# Nanobody substitutions against a Desulfobacterales DUF6794 protein

The nanobody covered a surface of helices and loops on a DUF6794 domain-containing protein from Desulfobacterales. This surface held a helical patch of leucine and valine, a loop tryptophan, a loop proline and several acidic side chains.

Target sequence: MIPKSIGIELPLTIDEAVTTILNDLPLLDRTRLSAMGSDELYLIDREIGSQIAKDFRLWNGNDILLSDCLVAAQKFDEPTDPTFVIIHAVWQKLQDTHVLRLVKS

Starting nanobody: QVQLVQSGGGLVQAGGSLRLSCAASVRFVSPNIMGWYRQAPGKQRELVADIISSGITVYADSGKGRFTISRDNAKNTVYLQMNRLKPEDTAVYYCHAFVASEEREYAWGQGTQVTVSS

Co-folded model of the target and the binder:
């Protein structure tokens, strides 16, 4: 079960949401997520996306975070679920801080 | 299931204006996000603008300052006002909507051709 929100502060930016997930998500296996390709992230969104949206009130008043997600979604060619945007950002953070990278064959 | 019906579009001279409309057929819940994408021949589909139900808007750079998105939540209809049109705006314009239910329903309109002649 994904932990409840950590107190009274909702993330208002993707960076804050990423920090909250990484600090407060014992059910999220960072090693597993870090090893996934970007084309597999829809599986994570399917597993925990609804809970993320609920915890961050993405559809229930947190328009600031939602707006930040819509701005970031422009980098995708298709309409992209705001929860996927957040999960992709978590994944990217792990790529940026993880020394191992996919080696071009 | 959300269905989107587009209207507007057509042929216009450079410098002209067009207004696109897109009505959502929903039963109980207004779409959380409505907006517009476009696709020119040989190019990938790209965002034009999004608007959330609260009225907050996001614009892509290509139409910023010339295009205005708005919505009428009572009618579940989104509008795109396009002013000072350029030949580079020639594309098929697609309305889209997102309803945030457990099923996370996406919908696309049928597309409408906008052609801007010099």
């Amino acid at each position: 079960m994904i932990p409840k929100s950590i107190g009274i502060e909702l993330p208002l930016t993707i960076d804050e949401a990423v920090t909250t997930i990484l600090n407060d998500l014992p059910l999220l296996d960072r090693t597993r997520l870090s090893a996934m390709g970007s084309d597999e992230l829809y599986l994570i969104d399917r597993e925990i996306g609804s809970q993320i949206a609920k915890d961050f009130r993405l559809w229930n008043g947190n328009d600031i975070l939602l707006s930040d997600c819509l701005v970031a979604a422009q980098k995708f060619d298709e309409p992209t679920d705001p929860t996927f945007v957040i999960i992709h950002a978590v994944w990217q953070k792990l790529q940026d801080t993880h020394v191992l990278r996919l080696v071009k064959s | 299931q959300v269905q989107l019906v587009q209207s507007g579009g057509g042929l216009v001279q450079a410098g002209g204006s067009l207004r696109l409309s897109c009505a959502a057929s929903v039963r109980f819940v207004s779409p959380n996000i409505m907006g517009w994408y476009r696709q020119a021949p040989g190019k990938q589909r790209e965002l034009v603008a999004d608007i959330i139900s609260s009225g907050i808007t996001v614009y892509a750079d290509s139409g910023k300052g010339r295009f205005t998105i708005s919505r009428d939540n009572a009618k579940n209809t989104v509008y795109l006002q396009m002013n000072r049109l350029k030949p580079e705006d020639t594309a098929v314009y697609y309305c889209h909507a997102f309803v945030a239910s457990e099923e996370r329903e996406y919908a696309w309109g049928q597309g409408t051709q906008v052609t801007v002649s010099s």

All structures and changes in binding were computed, and none was confirmed by measurement. Residues were numbered sequentially along each chain, not by an antibody scheme. Each candidate was built on and compared with the current lead, initially the starting nanobody. All substitutions were in the binder.

1. I52H replaced a CDR2 isoleucine that rested against target L66 and L70. With this change, binding would probably be severely compromised. No reliable bound arrangement emerged, perhaps because a polar ring suited the leucine patch poorly.

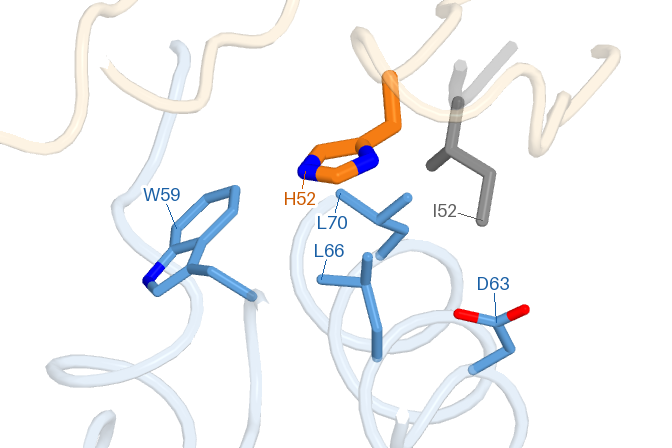
I52H near target W59, D63, L66 and L70, with the old side chain gray, the new one orange and target residues blue. Throughout, dashed lines are the polar contacts of just the one model drawn; some don't hold up in repeat predictions, and the text doesn't count them.

2. Y59F removed the hydroxyl from a CDR2 tyrosine that grazed target Q74. Per the model, recognition probably stayed intact. Phenylalanine made the same marginal contact, suggesting that the hydroxyl contributed little. The substitution was not kept.

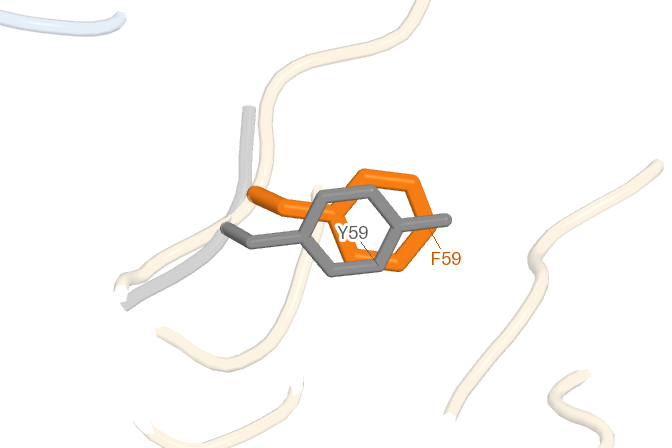
Y59F, with no target residue close enough to be drawn.

3. F28L/E102D/Y106F changed F28 in CDR1 and E102 in CDR3, neither in steady contact with the target, and CDR3 Y106, which lay against target P79. Predicted affinity roughly matched the current lead, which stayed in place. F106 still met target P79, so the ring appeared sufficient there. Elsewhere, binder P31 replaced N32 against target W59, binder Y37 gained a hydrogen bond to the target E78 backbone, and binder S54 lost its bond to target D63.

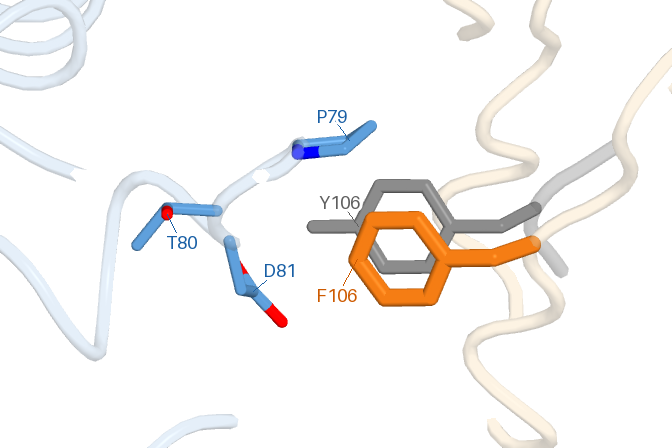
Y106F beside target P79, T80 and D81.

4. S54G/V58S altered two CDR2 residues: S54 hydrogen-bonded to target D63, and V58 sat against target L70 and V71. For predicted binding, the pair was strongly detrimental. The complex could not be modelled with confidence. Losing valine's nonpolar contact was a plausible cause, although the two effects were not separated.

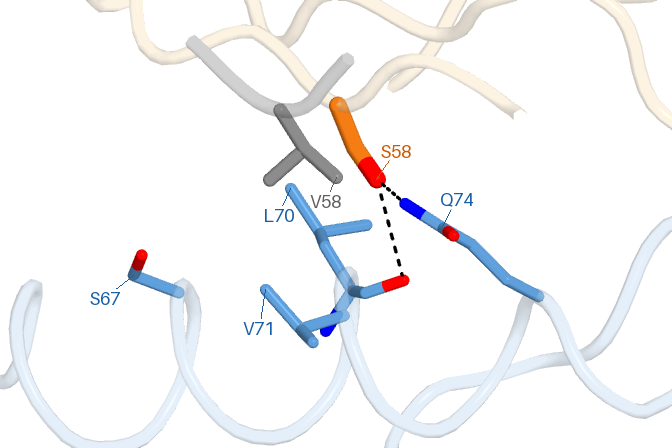
V58S near target S67, L70, V71 and Q74.

5. I52W put tryptophan in place of the isoleucine touching target L66 and L70. Afterward, the binder was expected to bind far more loosely. It had no dependable placement on the target, and the large ring may have been too bulky for this site.

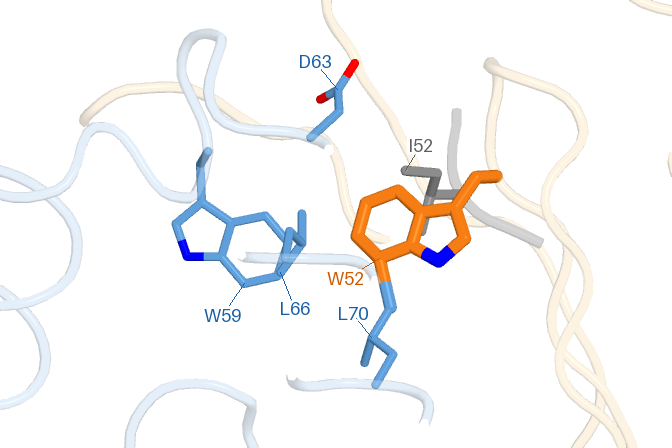
I52W among target W59, D63, L66 and L70.

6. I33L/I52L exchanged two isoleucines for their isomer. I33 in CDR1 touched target W59 and L70, and I52 touched target L66 and L70. Modelled binding was essentially unaffected, and the pair was not carried forward. L33 kept both partners, L52 met target D63 and L66, and binder N32 gained a hydrogen bond to the target W59 backbone. Both sites seemed to tolerate a reshaped aliphatic side chain.

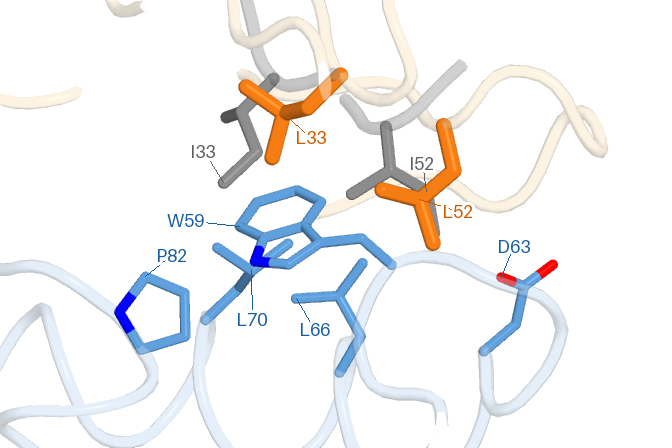
I33L and I52L with target W59, D63, L66, L70 and P82.

7. S54N/H96F/R104T changed the serine bonded to target D63 and two CDR3 residues. H96 had no steady contact, whereas R104 formed salt bridges with target D45 and D81 and hydrogen bonds with target S50 and T83. The model indicated that recognition was probably impaired. N54 bonded to target D63 and F96 reached target P79, but T104 engaged only target D81. Removing a long, positive side chain from between two aspartates was the likeliest cause, though it was not tested alone.

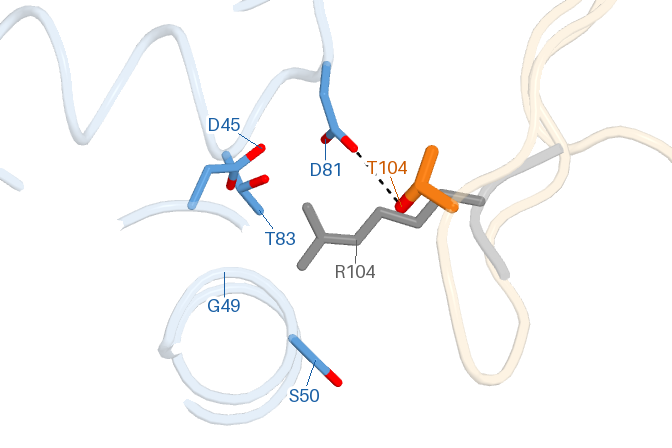
R104T with target D45, G49, S50, D81 and T83.

8. I33L/I52F/S54R replaced the isoleucines covering target W59, L66 and L70 and the serine bonded to target D63. Computed affinity fell far below that of the current lead, and no trustworthy complex was obtained. Because I33L had been tolerated in candidate 6, suspicion fell on the bulk added at 52, 54 or both.

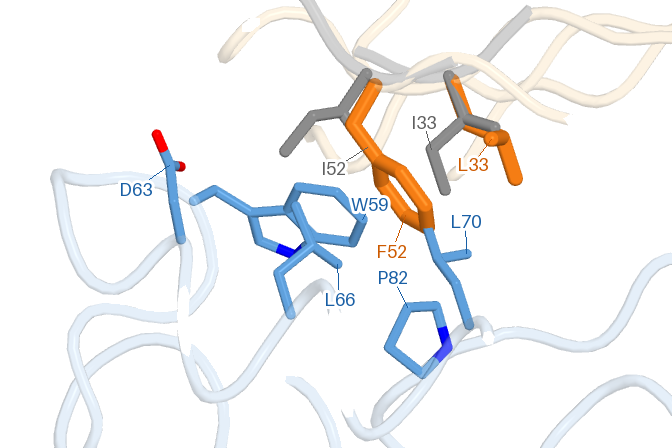
I33L and I52F laid onto the earlier design's pose, near target W59, L66 and L70.

9. S54Y changed only the serine that bonded to target D63. As far as predicted binding went, it was detrimental. Tyrosine merely brushed target L58, W59, D63 and L66. Binder N32 lost target W59 and binder I33 lost target L70, although binder P31, Y37 and R104 gained contacts. The ring may have shifted the interface without settling into it.

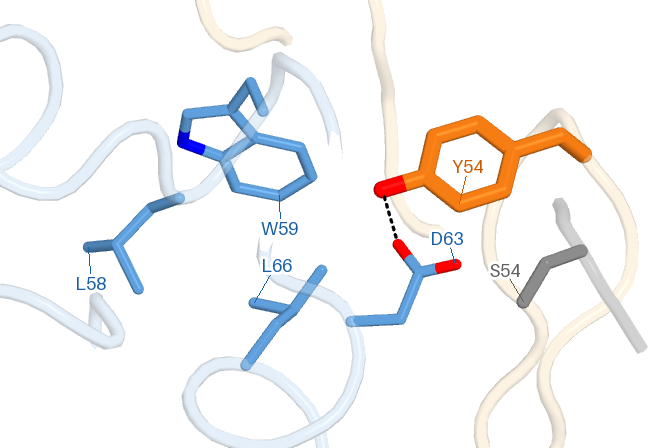
S54Y near target L58, W59, D63 and L66.

10. H96Y replaced the CDR3 histidine that lacked a steady target partner. The binder was then predicted to bind more tightly, and this candidate became the current lead. Y96 made no consistent contact either, and binder I52 lost touch with target L70, so the contacts did not explain the gain.

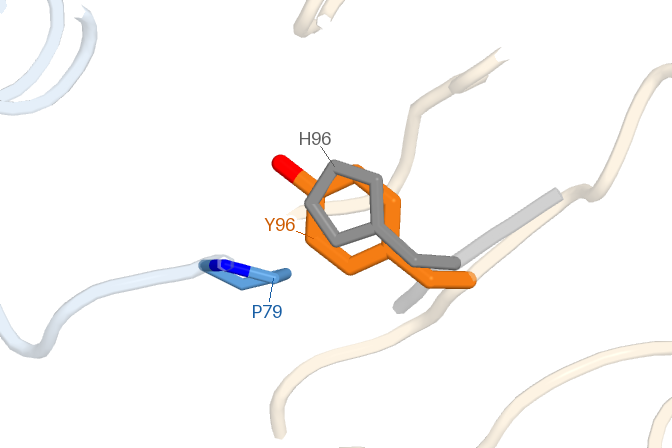
H96Y near target P79.

11. I52V/Y106F trimmed two side chains. In the current lead, I52 touched target D63 and L66, while Y106 lay on target P79 and hydrogen-bonded to target T80 and D81. With both changes, modelled binding improved, and the pair was carried forward. V52 kept target L66, and F106 rested on target P79 and T80. Binder R104 gained contact with target G49, while binder S54 lost its bond to target D63. Nonpolar fit may have mattered more than the lost hydrogen bonds, but neither substitution could be credited alone.

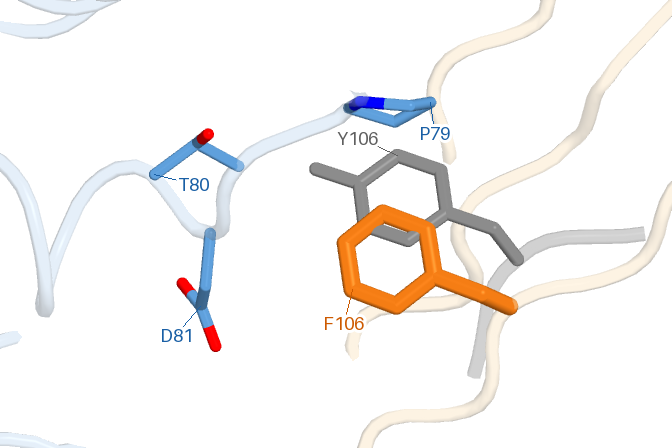
Y106F alongside target P79, T80 and D81.

12. S54D/F98L/F106G changed a serine now only grazing target D63 and two CDR3 rings: F98 against target W59 and D81, and F106 against target P79 and T80. Per the model, recognition was probably greatly impaired. D54 put a negative charge near target D63, L98 met target P79 and T80 instead of its former partners, and G106 made no steady contact. Binder R104 also lost some contact with target D45. Charge repulsion and lost aromatic packing could both have contributed.

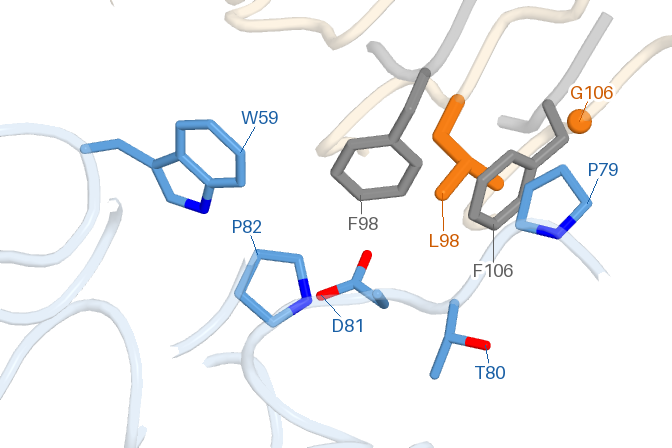
F98L and F106G with target W59, P79, T80, D81 and P82.

13. F28Y/I56R/Y96H changed the noncontacting F28, CDR2 I56 against target D63, and Y96, which by now touched target P79. Predicted affinity decreased sharply relative to the current lead. Yet R56 kept target D63 and added a hydrogen bond to target S67, H96 still met target P79, and Y28 had no steady partner. These contacts offered no clear reason for the drop.

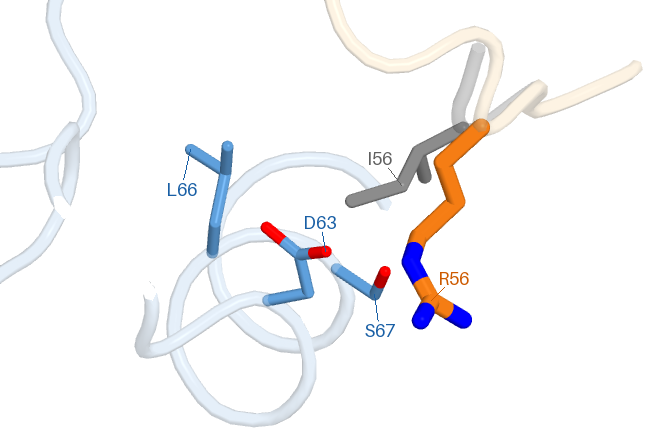
I56R beside target D63, L66 and S67.

14. V52W/V58M enlarged two CDR2 valines, the first on target L66 and the second on target L70 and V71. For computed binding, this was highly detrimental. The binder could not be placed reliably. Crowding by tryptophan would fit candidate 5, leaving the effect of methionine unknown.

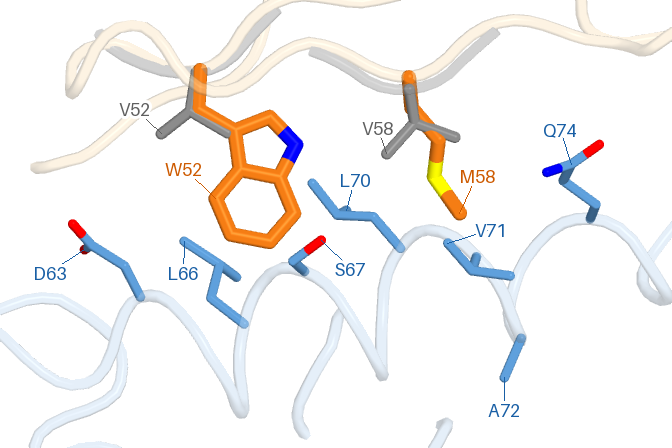
V52W and V58M laid onto the earlier design's pose, near target L66, L70 and V71.

15. I33V/I56P replaced the isoleucine against target W59 and L70 and the one against target D63. The resulting binder was expected to bind more loosely. V33 kept target W59 but lost L70, P56 still touched target D63, and binder R104 lost target G49. Shorter reach at 33 or proline's constraint on the CDR2 backbone may have been responsible.

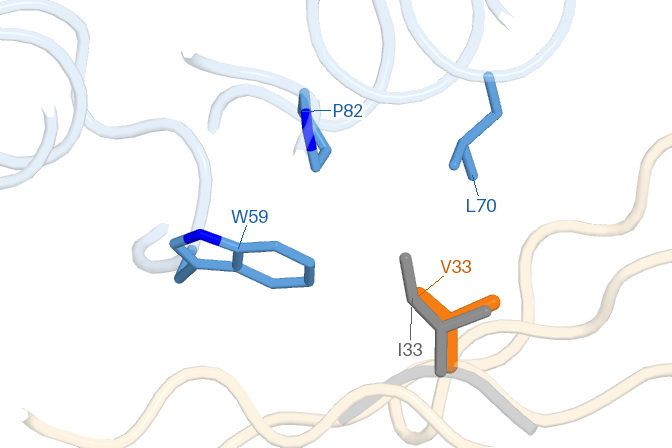
I33V with target W59, L70 and P82.

16. S54N/Y96H/S101D changed the serine grazing target D63, the tyrosine on target P79 and a CDR3 serine without steady contact. With these substitutions, binding was predicted to improve, and the candidate became the current lead. N54 hydrogen-bonded to target D63, H96 kept target P79, and D101 had no steady partner. The longer amide may have reached the aspartate more readily than serine did. Its effect was never isolated, however, and in candidate 7 any benefit had been outweighed.

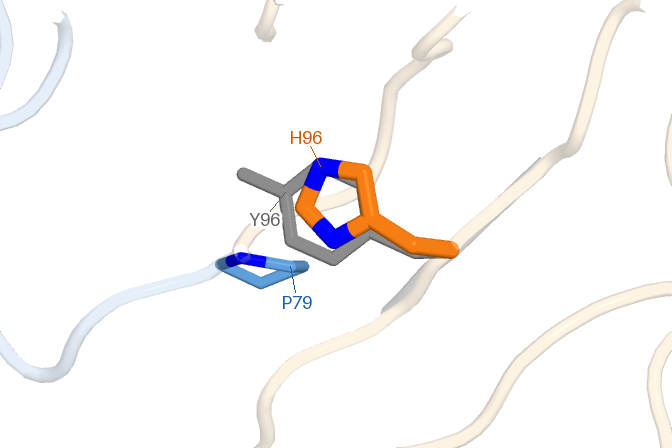
Y96H beside target P79.

Candidate 16 was the best design overall, with predicted binding far better than at the start. It carried I52V/S54N/S101D/Y106F, position 96 having returned to histidine.

Final nanobody: QVQLVQSGGGLVQAGGSLRLSCAASVRFVSPNIMGWYRQAPGKQRELVADIVSNGITVYADSGKGRFTISRDNAKNTVYLQMNRLKPEDTAVYYCHAFVADEEREFAWGQGTQVTVSS

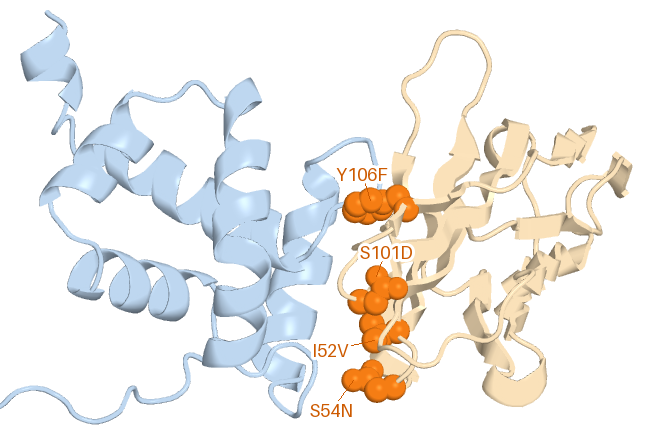
The final complex, with the target pale blue, the binder pale orange and side chains that differ from the start shown as orange spheres.

Against this target, the predictions favored compact aliphatic residues at binder 52 and 58, facing target L66, L70 and V71. They favored a small, neutral hydrogen-bond donor at binder 54 for target D63, with isoleucine retained at binder 56, and arginine at binder 104 to bridge target D45 and D81. Binder P31, I33, F98 and A100 supplied nonpolar cover for target W59, while the rings of binder Y37, H96, F106 and W108 gathered around target P79.

The predictions argued most clearly against aromatic rings at binder 52, and also against tyrosine at 54. On the evidence of combined substitutions only, they disfavored charge at 54, arginine or proline at 56, serine at 58, a shorter side chain at 33, and loss of R104 or the rings at 98 and 106.